# Fitting an antibody to a charged, partly oily surface of a Nocardia ROK protein

A surface that mixes charged and oily groups poses a chemical problem: covering the oily parts also strips water from nearby charges, which then need new partners. The site on this ROK family protein from Nocardia was such a surface, with arginines and aspartates among leucines and aromatic rings on two helices and their neighbouring loops.

Target sequence: MTVLALEIGAAGFAASRVAAGIGTRDIRRIPVPADGVWDACRDLLLDVAGDDEITAVGIACPSPIDRSGGVVAPAGITQWHGGFGIVAAVRRLFPVAIVRMASDGLCLTLAE

Starting antibody Fv: VH: EVQLQQSGTVLARPGTSVKMSCKASGYDLKYYYIHWVKQRPGQGLEWIGSIFTVRSIINYKQKFKGKAKLTAVTSASTAYMEVNSLTNEDSAVYYCTRENFELGFDYWGQGTLVTVSA VL: DIQMTQTTSSLSASLGDRVTIGCRASQDIYKFLNWYQQKPDGAVRLLIYYANRLASGVPSRFSGSGSGTHFSLTISNLEQEDIGTYFCHQDLGLPLTFGSGTKLEIK

The two are predicted to dock like this:
């Protein structure tokens, strides 16, 4: 039973397992690649998840286009300009997980 | 270059089974969904199901549960579909296709024709 | 299940024409709508994803529009190679579903 956090920002992607009292010390980070942006984000999430059963994923992105549809267009990610369905994509990776957009970067960045 | 190469035409008798293959090249099969799609002669496209090996996820359209079986061998970069208890209604072209998540079904196999006749 | 409706089963048009193919969803699918072309030999390719995004290698004379329940594919300056059958496809939810297809013929 594992909870993941994903933070999307101008510096790229950051992901971690979320544990009470440990914070975000074990954060994996990648820059935004020139192409294959979702491929890189997917690989990051799969790498952090390992073989664990994922029960929830929290997604923080400072500039979401449509929170109800889980669509984002963050500054600095040109492949996603006009929108990318990040919630739907993450649900495809972890179909039994509860996947939610956070209104701020509560997970990884704030815990440091 | 990404390619999906499907196995050849099958002529089958009613009541038998067929197992067809979809060999992926140019990418790592285990990090993408493979979907299977049925098209009867002169008909549209019908989704059968999907497989995602890295997370051990398999989905079926309800009517194909127990009728179709999806498997994959990641070391051989090959996905498989077995259709059992064949009838004339199973005569169709069967496609495999790769889902790139929210980027659609971006690569398709050439199709496998299955003909079921007495 | 989400039903996808293409009411026009076939179209006939002339080279150079502008052609529009419609697709309607039985419920709000936002922009989770894709378009595929099936050539007469059976080969299928992705044209448009996320309602209006052009797939890699697809000519810019293809465009998509719409959101919610009403979608369209437009082919400007029709060419001989555009003959085939065009399918819409929703990927919001399982089971994934296709429209019945619109066959395009050149006069």

All structures and binding effects described here were predicted by computation, and none was measured experimentally. The prefixes H: and L: mark the binder's heavy and light chains, each numbered sequentially, and unprefixed residues belong to the target. Each mutant was built on and compared with the incumbent, the best design up to that point.

## Mutant 1

The first mutations were H:tyrosine 33 to valine, H:valine 54 to leucine and H:phenylalanine 101 to histidine. H:Tyr33 had rested on Arg92 and hydrogen-bonded to its backbone, H:Val54 had touched Leu46, and H:Phe101 had sat among Trp38, Arg42, Arg92 and Leu93.

As a result, much predicted affinity was lost. No reliable binding pose emerged, perhaps because central aromatic packing had been disrupted, though no single mutation could be blamed.

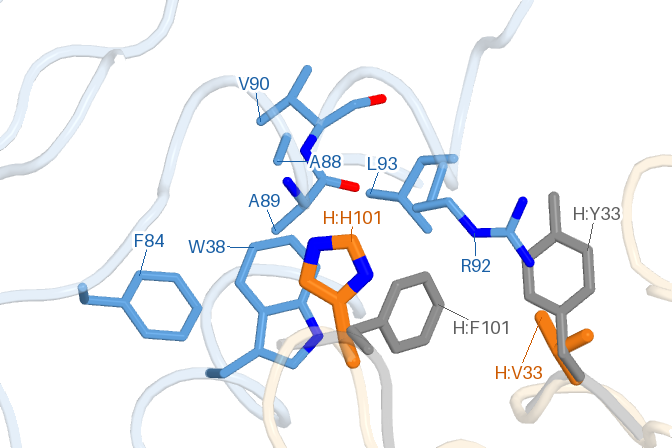
H:Phenylalanine 101 to histidine and H:tyrosine 33 to valine are overlaid on the earlier pose, with old side chains gray, new ones orange, and target residues including Trp38, Arg92 and Leu93 blue. Dashes in these pictures mark polar contacts in a single prediction; the text counts only contacts that most of the models share.

## Mutant 2

The lone mutation was H:tyrosine 32 to leucine, in CDR-H1. The tyrosine had lain against Arg42 and hydrogen-bonded to it and to Asp39.

With leucine, predicted affinity fell sharply, and the binder could not be placed confidently. Leucine has neither a flat ring nor a hydroxyl, so it probably suited this charged pair poorly.

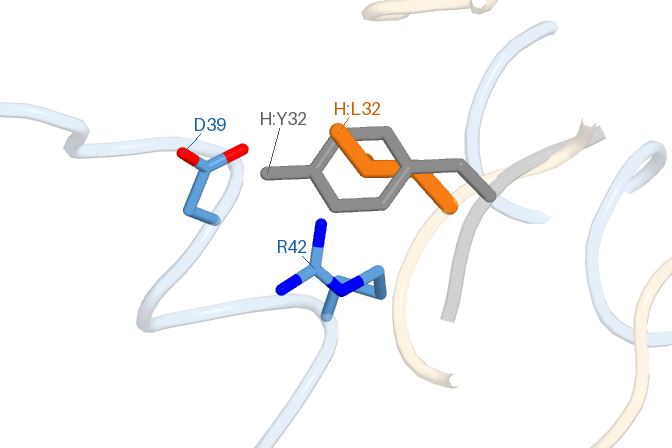
H:Tyrosine 32 to leucine is shown beside Asp39 and Arg42.

## Mutant 3

This mutant combined H:tyrosine 32 to lysine, H:glutamate 99 to arginine and H:glutamate 102 to isoleucine. H:Tyr32 had engaged Asp39 and Arg42. In CDR-H3, H:Glu99 had formed a salt bridge with Arg92, and H:Glu102 had touched Phe84, Gly85, Ala88 and Ala89.

Predicted affinity for the target: greatly worsened. There was no dependable pose, but positive charges placed near the target's arginines plausibly caused repulsion.

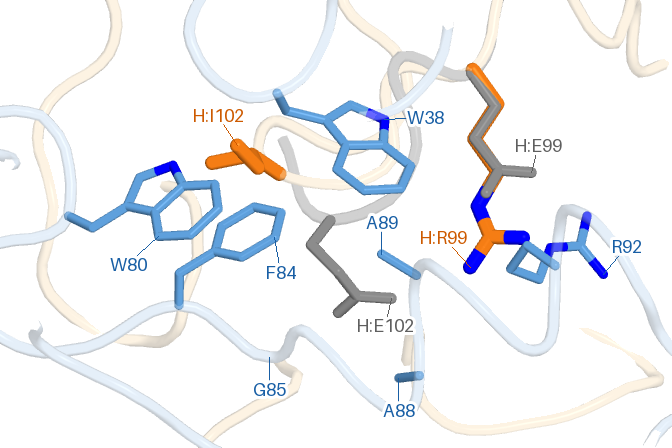
H:Glutamate 102 to isoleucine and H:glutamate 99 to arginine are overlaid on the earlier pose near Phe84, Ala88 and Arg92.

## Mutant 4

Next came H:isoleucine 57 to leucine, H:asparagine 100 to glutamate and L:phenylalanine 32 to isoleucine. H:Ile57 had contacted Pro95, H:Asn100 had grazed Trp38 and Asp39, and L:Phe32 had leaned on Ala88.

As a result, a great deal of modelled affinity was lost. The pose was uncertain, so repulsion between the new glutamate and Asp39 remained only a possible cause.

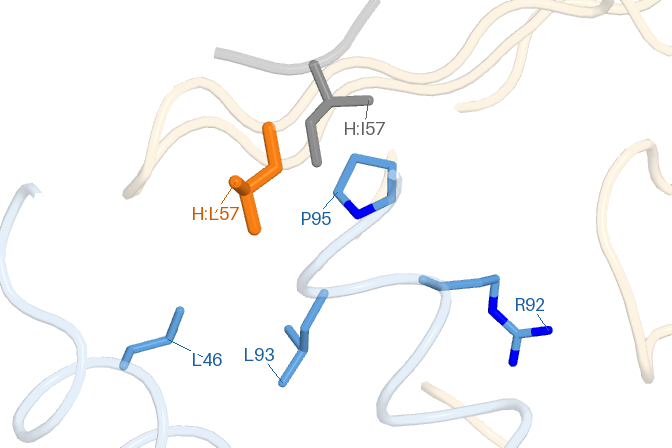
H:Isoleucine 57 to leucine appears with Leu46, Leu93 and Pro95.

## Mutant 5

Changing L:tyrosine 50 to phenylalanine removed the hydroxyl from a CDR-L2 ring that had touched Val71.

With this mutation, predicted affinity rose greatly, and the mutant replaced the starting design as incumbent. The ring now lay on Gly83. Meanwhile H:Phe101 left Trp38 and Arg42 for Phe84, Ala88 and Ala89, and H:Tyr32 lost its hydrogen bond to Arg42. Glycine leaves the backbone accessible, and a ring with no hydroxyl to dehydrate may have settled there more easily.

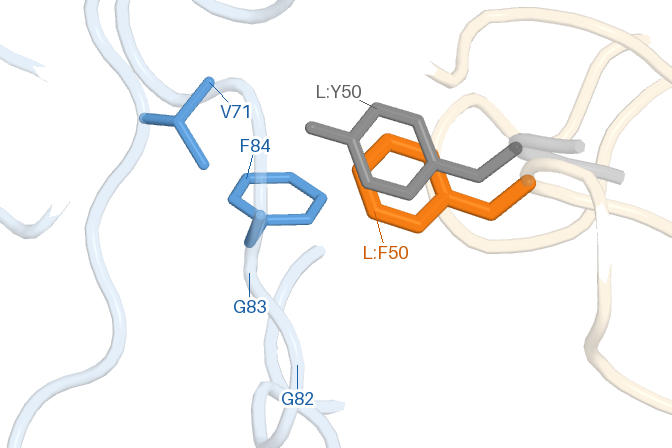
L:Tyrosine 50 to phenylalanine is shown near Val71, Gly82 and Gly83.

## Mutant 6

The same chemical change was made in CDR-H1, as H:tyrosine 32 to phenylalanine. This tyrosine had touched Asp39 and Arg42 and hydrogen-bonded to the aspartate.

Computed affinity: worsened. The ring still met Arg42, but the bond to Asp39 vanished, and H:Phe101 returned to its earlier partners. This hydroxyl probably earned its place by having a carboxylate to bond with.

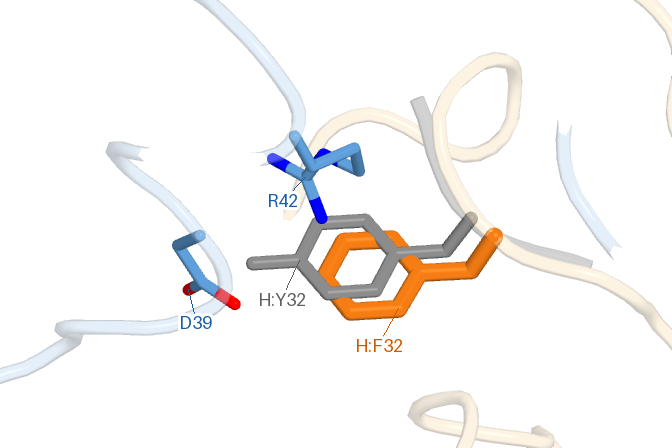
H:Tyrosine 32 to phenylalanine appears beside Asp39 and Arg42.

## Mutant 7

The mutations were H:tyrosine 31 to proline, H:phenylalanine 101 to tryptophan and L:aspartate 91 to serine. H:Tyr31 had touched Leu46 and bonded through its backbone to Arg42. H:Phe101 had contacted Phe84, Ala88, Ala89 and Arg92, which L:Asp91 only brushed.

As a result, predicted affinity was neither appreciably gained nor lost, and the incumbent stayed. In a shifted pose, H:Trp101 met Trp38, Gln79, Trp80 and Phe84, and L:Ser91 made a backbone hydrogen bond with Arg92. However, H:Pro31 scarcely reached the target, and H:Tyr32 lost its hold on Asp39 and Arg42. The gains and losses apparently cancelled.

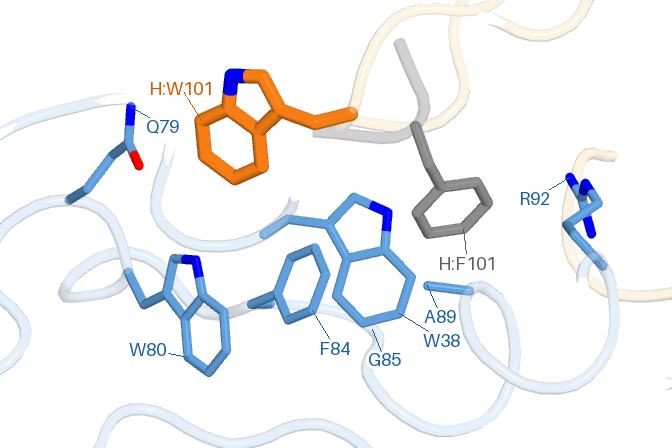
H:Phenylalanine 101 to tryptophan is shown among Trp38, Gln79, Trp80 and Phe84.

## Mutant 8

This mutant carried H:phenylalanine 101 to glutamate, L:phenylalanine 32 to histidine and L:leucine 96 to phenylalanine. H:Phe101 had lain against Phe84, Ala88, Ala89 and Arg92, and L:Phe32 against Gly85 and Ala88. L:Leu96, in CDR-L3, had made no lasting contact.

With these mutations, predicted affinity rose, giving a new incumbent. H:Glu101 formed a salt bridge with Arg42 and a hydrogen bond with Trp38, while also touching Ala89, Arg92 and Leu93. L:Phe96 reached Arg92, whereas L:His32 only skimmed Ala88. Pairing one arginine with an acid and the other with a ring may have outweighed losses such as the bond from H:Tyr32 to Asp39, though the contributions were not separated.

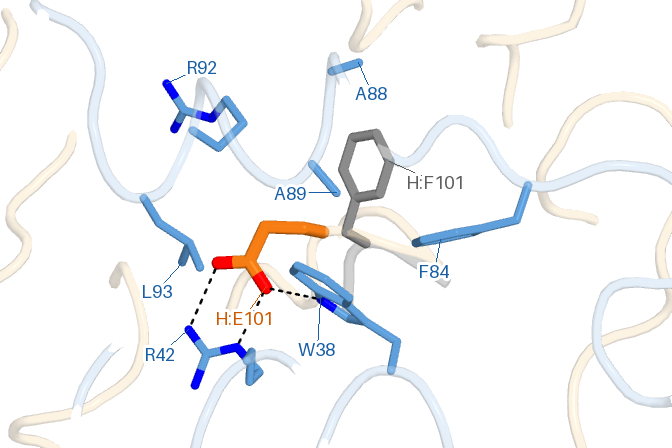
H:Phenylalanine 101 to glutamate appears with Trp38, Arg42, Arg92 and Leu93.

## Mutant 9

Here H:glutamate 99 to isoleucine accompanied L:phenylalanine 50 to glycine and L:arginine 53 to serine. H:Glu99 had paired with Arg92, L:Phe50 had covered Gly83, and L:Arg53 had grazed Gln79, Gly82 and Gly83.

Expected affinity: much worsened. No trustworthy pose was found. Removing both the salt bridge and the ring on Gly83 was a likely cause.

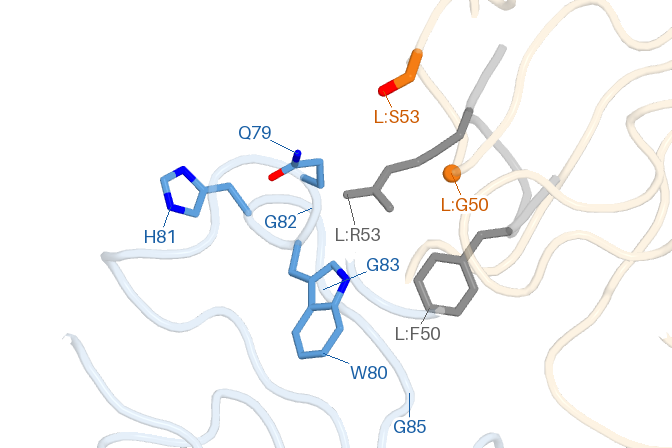
L:Arginine 53 to serine and L:phenylalanine 50 to glycine are shown near Gln79, Gly82 and Gly83.

## Mutant 10

The mutation of L:arginine 53 to serine recurred, now with H:tyrosine 31 to alanine and H:threonine 53 to leucine. L:Arg53 had skirted the loop around Gly82, the H:Tyr31 backbone had bonded to Arg42, and H:Thr53 had lacked a stable target partner.

As a result, predicted affinity was gained, and this mutant became the incumbent. H:Ala31 kept the backbone bond, which needs no large side chain, and H:Tyr32 regained its bond to Asp39. Neither H:Leu53 nor L:Ser53 steadily touched the target, so the benefit may have been indirect.

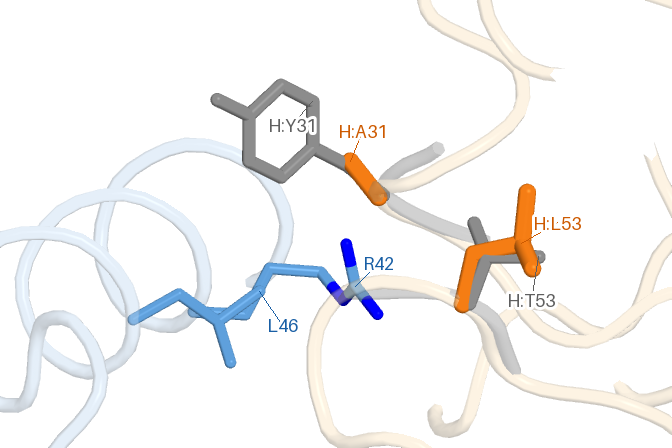
H:Tyrosine 31 to alanine and H:threonine 53 to leucine appear with Arg42 and Leu46.

## Mutant 11

Three acids arrived together: H:tyrosine 32 to glutamate, H:histidine 35 to aspartate and L:phenylalanine 96 to glutamate. H:Tyr32 had engaged Asp39 and Arg42, while H:His35 had brushed Arg92 and L:Phe96 had rested on it.

With these mutations, modelled affinity fell steeply. H:Asp35 and L:Glu96 formed salt bridges with Arg92, and H:Glu32 with Arg42. Yet H:Glu32 also sat near the like-charged Asp39, and H:Glu101 lost its bonds to Trp38 and Arg42. Crowding and dehydrating so many acids probably cost more than the new bridges returned.

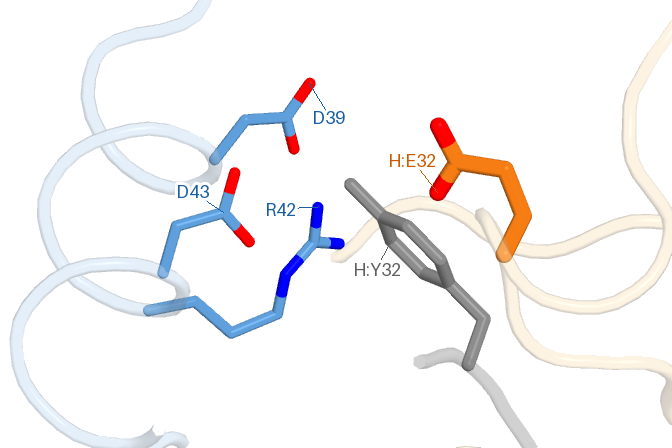
H:Tyrosine 32 to glutamate is shown beside Asp39, Arg42 and Asp43.

## Mutant 12

The mutations were H:serine 50 to proline, H:arginine 55 to glutamine and L:histidine 32 to tyrosine. H:Arg55, in CDR-H2, had lain across Leu46 and Phe94 and hydrogen-bonded to the backbone of Gly50 and Asp52. H:Ser50 had only grazed Arg92, and L:His32 Ala88.

Predicted affinity: severely worsened. The model settled on no reliable pose. Glutamine may have fallen short of the target loop, or proline may have distorted CDR-H2.

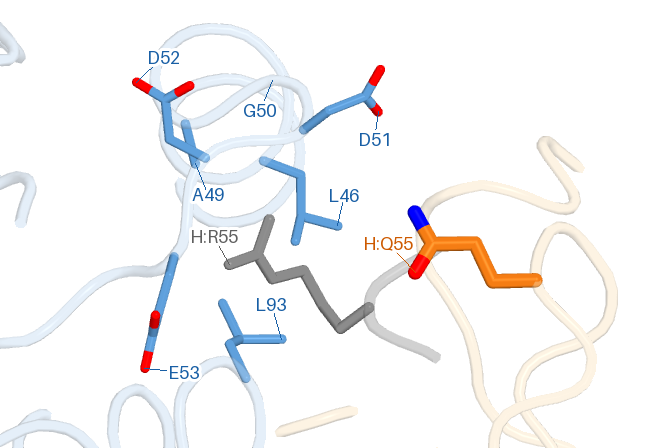
H:Arginine 55 to glutamine is overlaid on the earlier pose near Leu46, Gly50 and Asp52.

## Mutant 13

This mutant joined H:arginine 55 to valine, H:glutamate 99 to tyrosine and L:tyrosine 30 to tryptophan. The old residues had, respectively, bonded to the Gly50 and Asp52 backbone, paired with Arg92 and touched Val71.

As a result, much computed affinity was lost, and the pose moved. H:Val55 reached only Leu46, H:Tyr99 met Arg92 through packing and a hydrogen bond, and L:Trp30 lay on Ser68 and Gly69. The new contacts apparently could not replace the loop bonds and the original salt bridge.

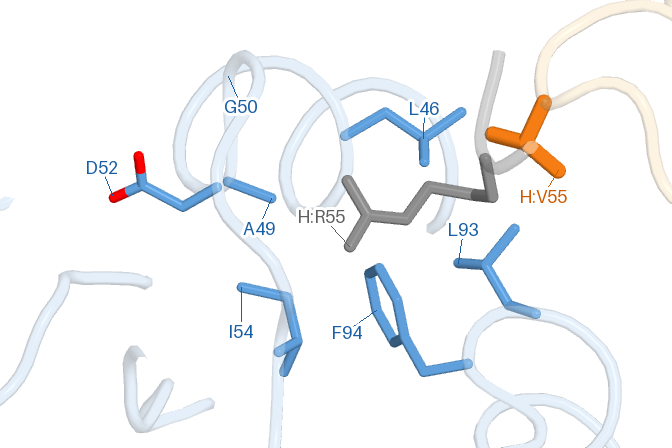
H:Arginine 55 to valine appears with Leu46, Gly50, Asp52 and Phe94.

## Mutant 14

Next were H:tyrosine 32 to tryptophan, H:serine 50 to aspartate and H:arginine 55 to threonine. H:Tyr32 had contacted Asp39 and Arg42, H:Ser50 had skimmed Arg92, and H:Arg55 had stretched over Leu46 and Phe94 to the Gly50 loop.

With these mutations, predicted affinity fell a long way, leaving the pose unresolved. Probably neither tryptophan nor threonine could reproduce its predecessor's hydrogen bonds.

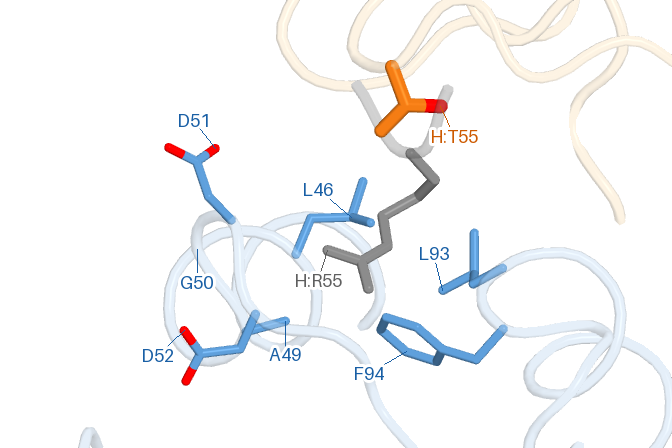
H:Arginine 55 to threonine is overlaid on the earlier pose beside Leu46, Gly50, Asp52 and Phe94.

## Mutant 15

The mutations were H:alanine 31 to glutamine, H:arginine 55 to lysine and H:isoleucine 57 to tyrosine. The H:Ala31 backbone had bonded to Arg42, H:Arg55 had held the Gly50 and Asp52 backbone, and H:Ile57 had touched Pro95.

Modelled affinity: greatly worsened. H:Gln31 and H:Tyr57 preserved the old contacts, while H:Lys55 kept Asp52 and Phe94 but lost Gly50 and Leu46. This suggested that positive charge alone could not replace arginine's broad, flat hydrogen-bonding group, although the other mutations may have contributed.

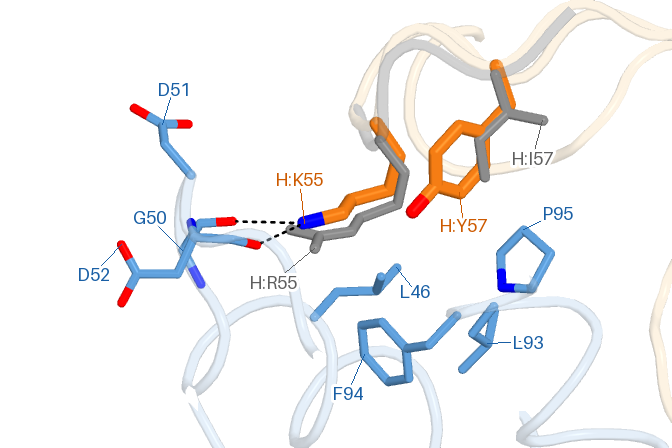
H:Arginine 55 to lysine and H:isoleucine 57 to tyrosine are shown with Gly50, Asp52, Phe94 and Pro95.

## Mutant 16

Changing H:phenylalanine 52 to tyrosine added a hydroxyl to a CDR-H2 ring that had nestled against Leu46 and Leu93.

As a result, predicted affinity was lost. The ring kept only Leu93, and both H:Ala31 and H:Glu101 lost their bonds to Arg42. The hydroxyl probably fitted the oily patch poorly and disturbed neighbouring contacts.

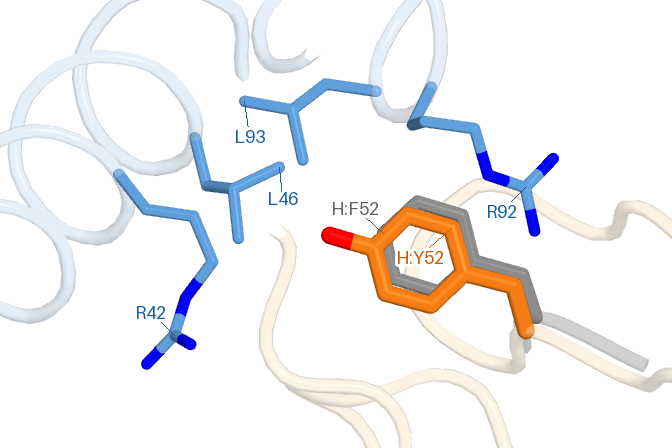
H:Phenylalanine 52 to tyrosine appears among Arg42, Leu46 and Leu93.

## Mutant 17

Three CDR-H2 mutations came together: H:serine 50 to alanine, H:valine 54 to proline and H:arginine 55 to alanine. H:Ser50 had brushed Arg92, and the other two had covered Leu46, with H:Arg55 also reaching Phe94 and the Gly50 loop.

With these mutations, expected affinity fell sharply. H:Ala50 made no stable contact, H:Pro54 and H:Ala55 hardly reached Leu46, and in the shifted pose H:Tyr32 and H:Tyr33 lost their hydrogen bonds. Losing the arginine's anchorage plausibly helped the binder slip.

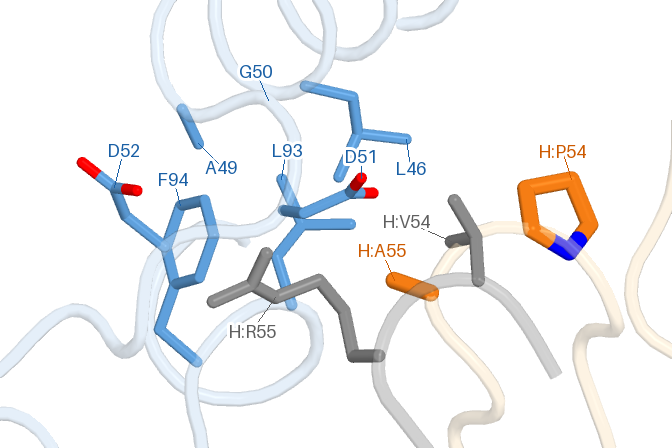
H:Arginine 55 to alanine and H:valine 54 to proline are shown near Leu46, Gly50, Asp52 and Phe94.

## What the target wanted

Mutant 10 was the best design overall, with far better predicted binding than the start. It carried the mutations of mutants 5, 8 and 10, and its interface was modelled confidently.

Final sequence: VH: EVQLQQSGTVLARPGTSVKMSCKASGYDLKAYYIHWVKQRPGQGLEWIGSIFLVRSIINYKQKFKGKAKLTAVTSASTAYMEVNSLTNEDSAVYYCTRENEELGFDYWGQGTLVTVSA VL: DIQMTQTTSSLSASLGDRVTIGCRASQDIYKHLNWYQQKPDGAVRLLIYFANSLASGVPSRFSGSGSGTHFSLTISNLEQEDIGTYFCHQDLGLPFTFGSGTKLEIK

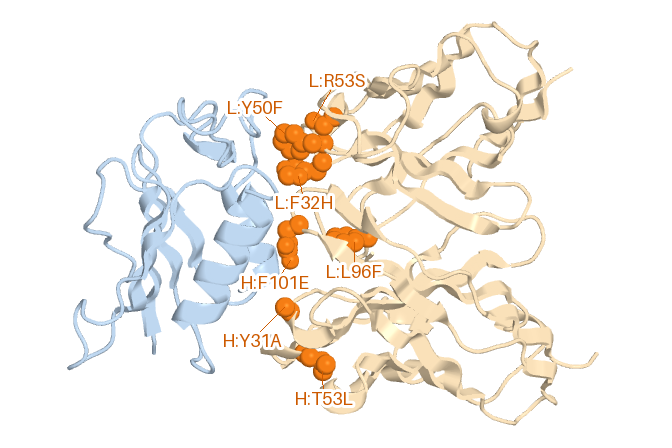
The whole final complex is shown with the target pale blue, the binder pale orange and the side chains that differ from the start as orange spheres.

The predictions favored giving each central target arginine both an acid and aromatic company. Arg42 paired with H:Glu101 and lay against H:Tyr32, whose hydroxyl bonded to Asp39. Arg92 paired with H:Glu99 and was flanked by H:Tyr33 and L:Phe96. They also favored phenylalanine at H:52, against Leu46 and Leu93, and at L:50, against Gly83. Single mutations supported the choices at H:32, H:52 and L:50, while the rest were inferred from contacts and combined mutations.

Along CDR-H2, the predictions favored keeping H:Arg55, which crossed Leu46 and Phe94 to bond with the Gly50 and Asp52 backbone, beside the nonpolar H:Val54 and H:Ile57. Every mutant lacking that arginine fared far worse, although each carried other mutations too. The predictions argued against positive charges facing the target's arginines, crowded acids, a hydroxyl on the rings at H:52 or L:50, and the loss of the hydroxyl at H:32.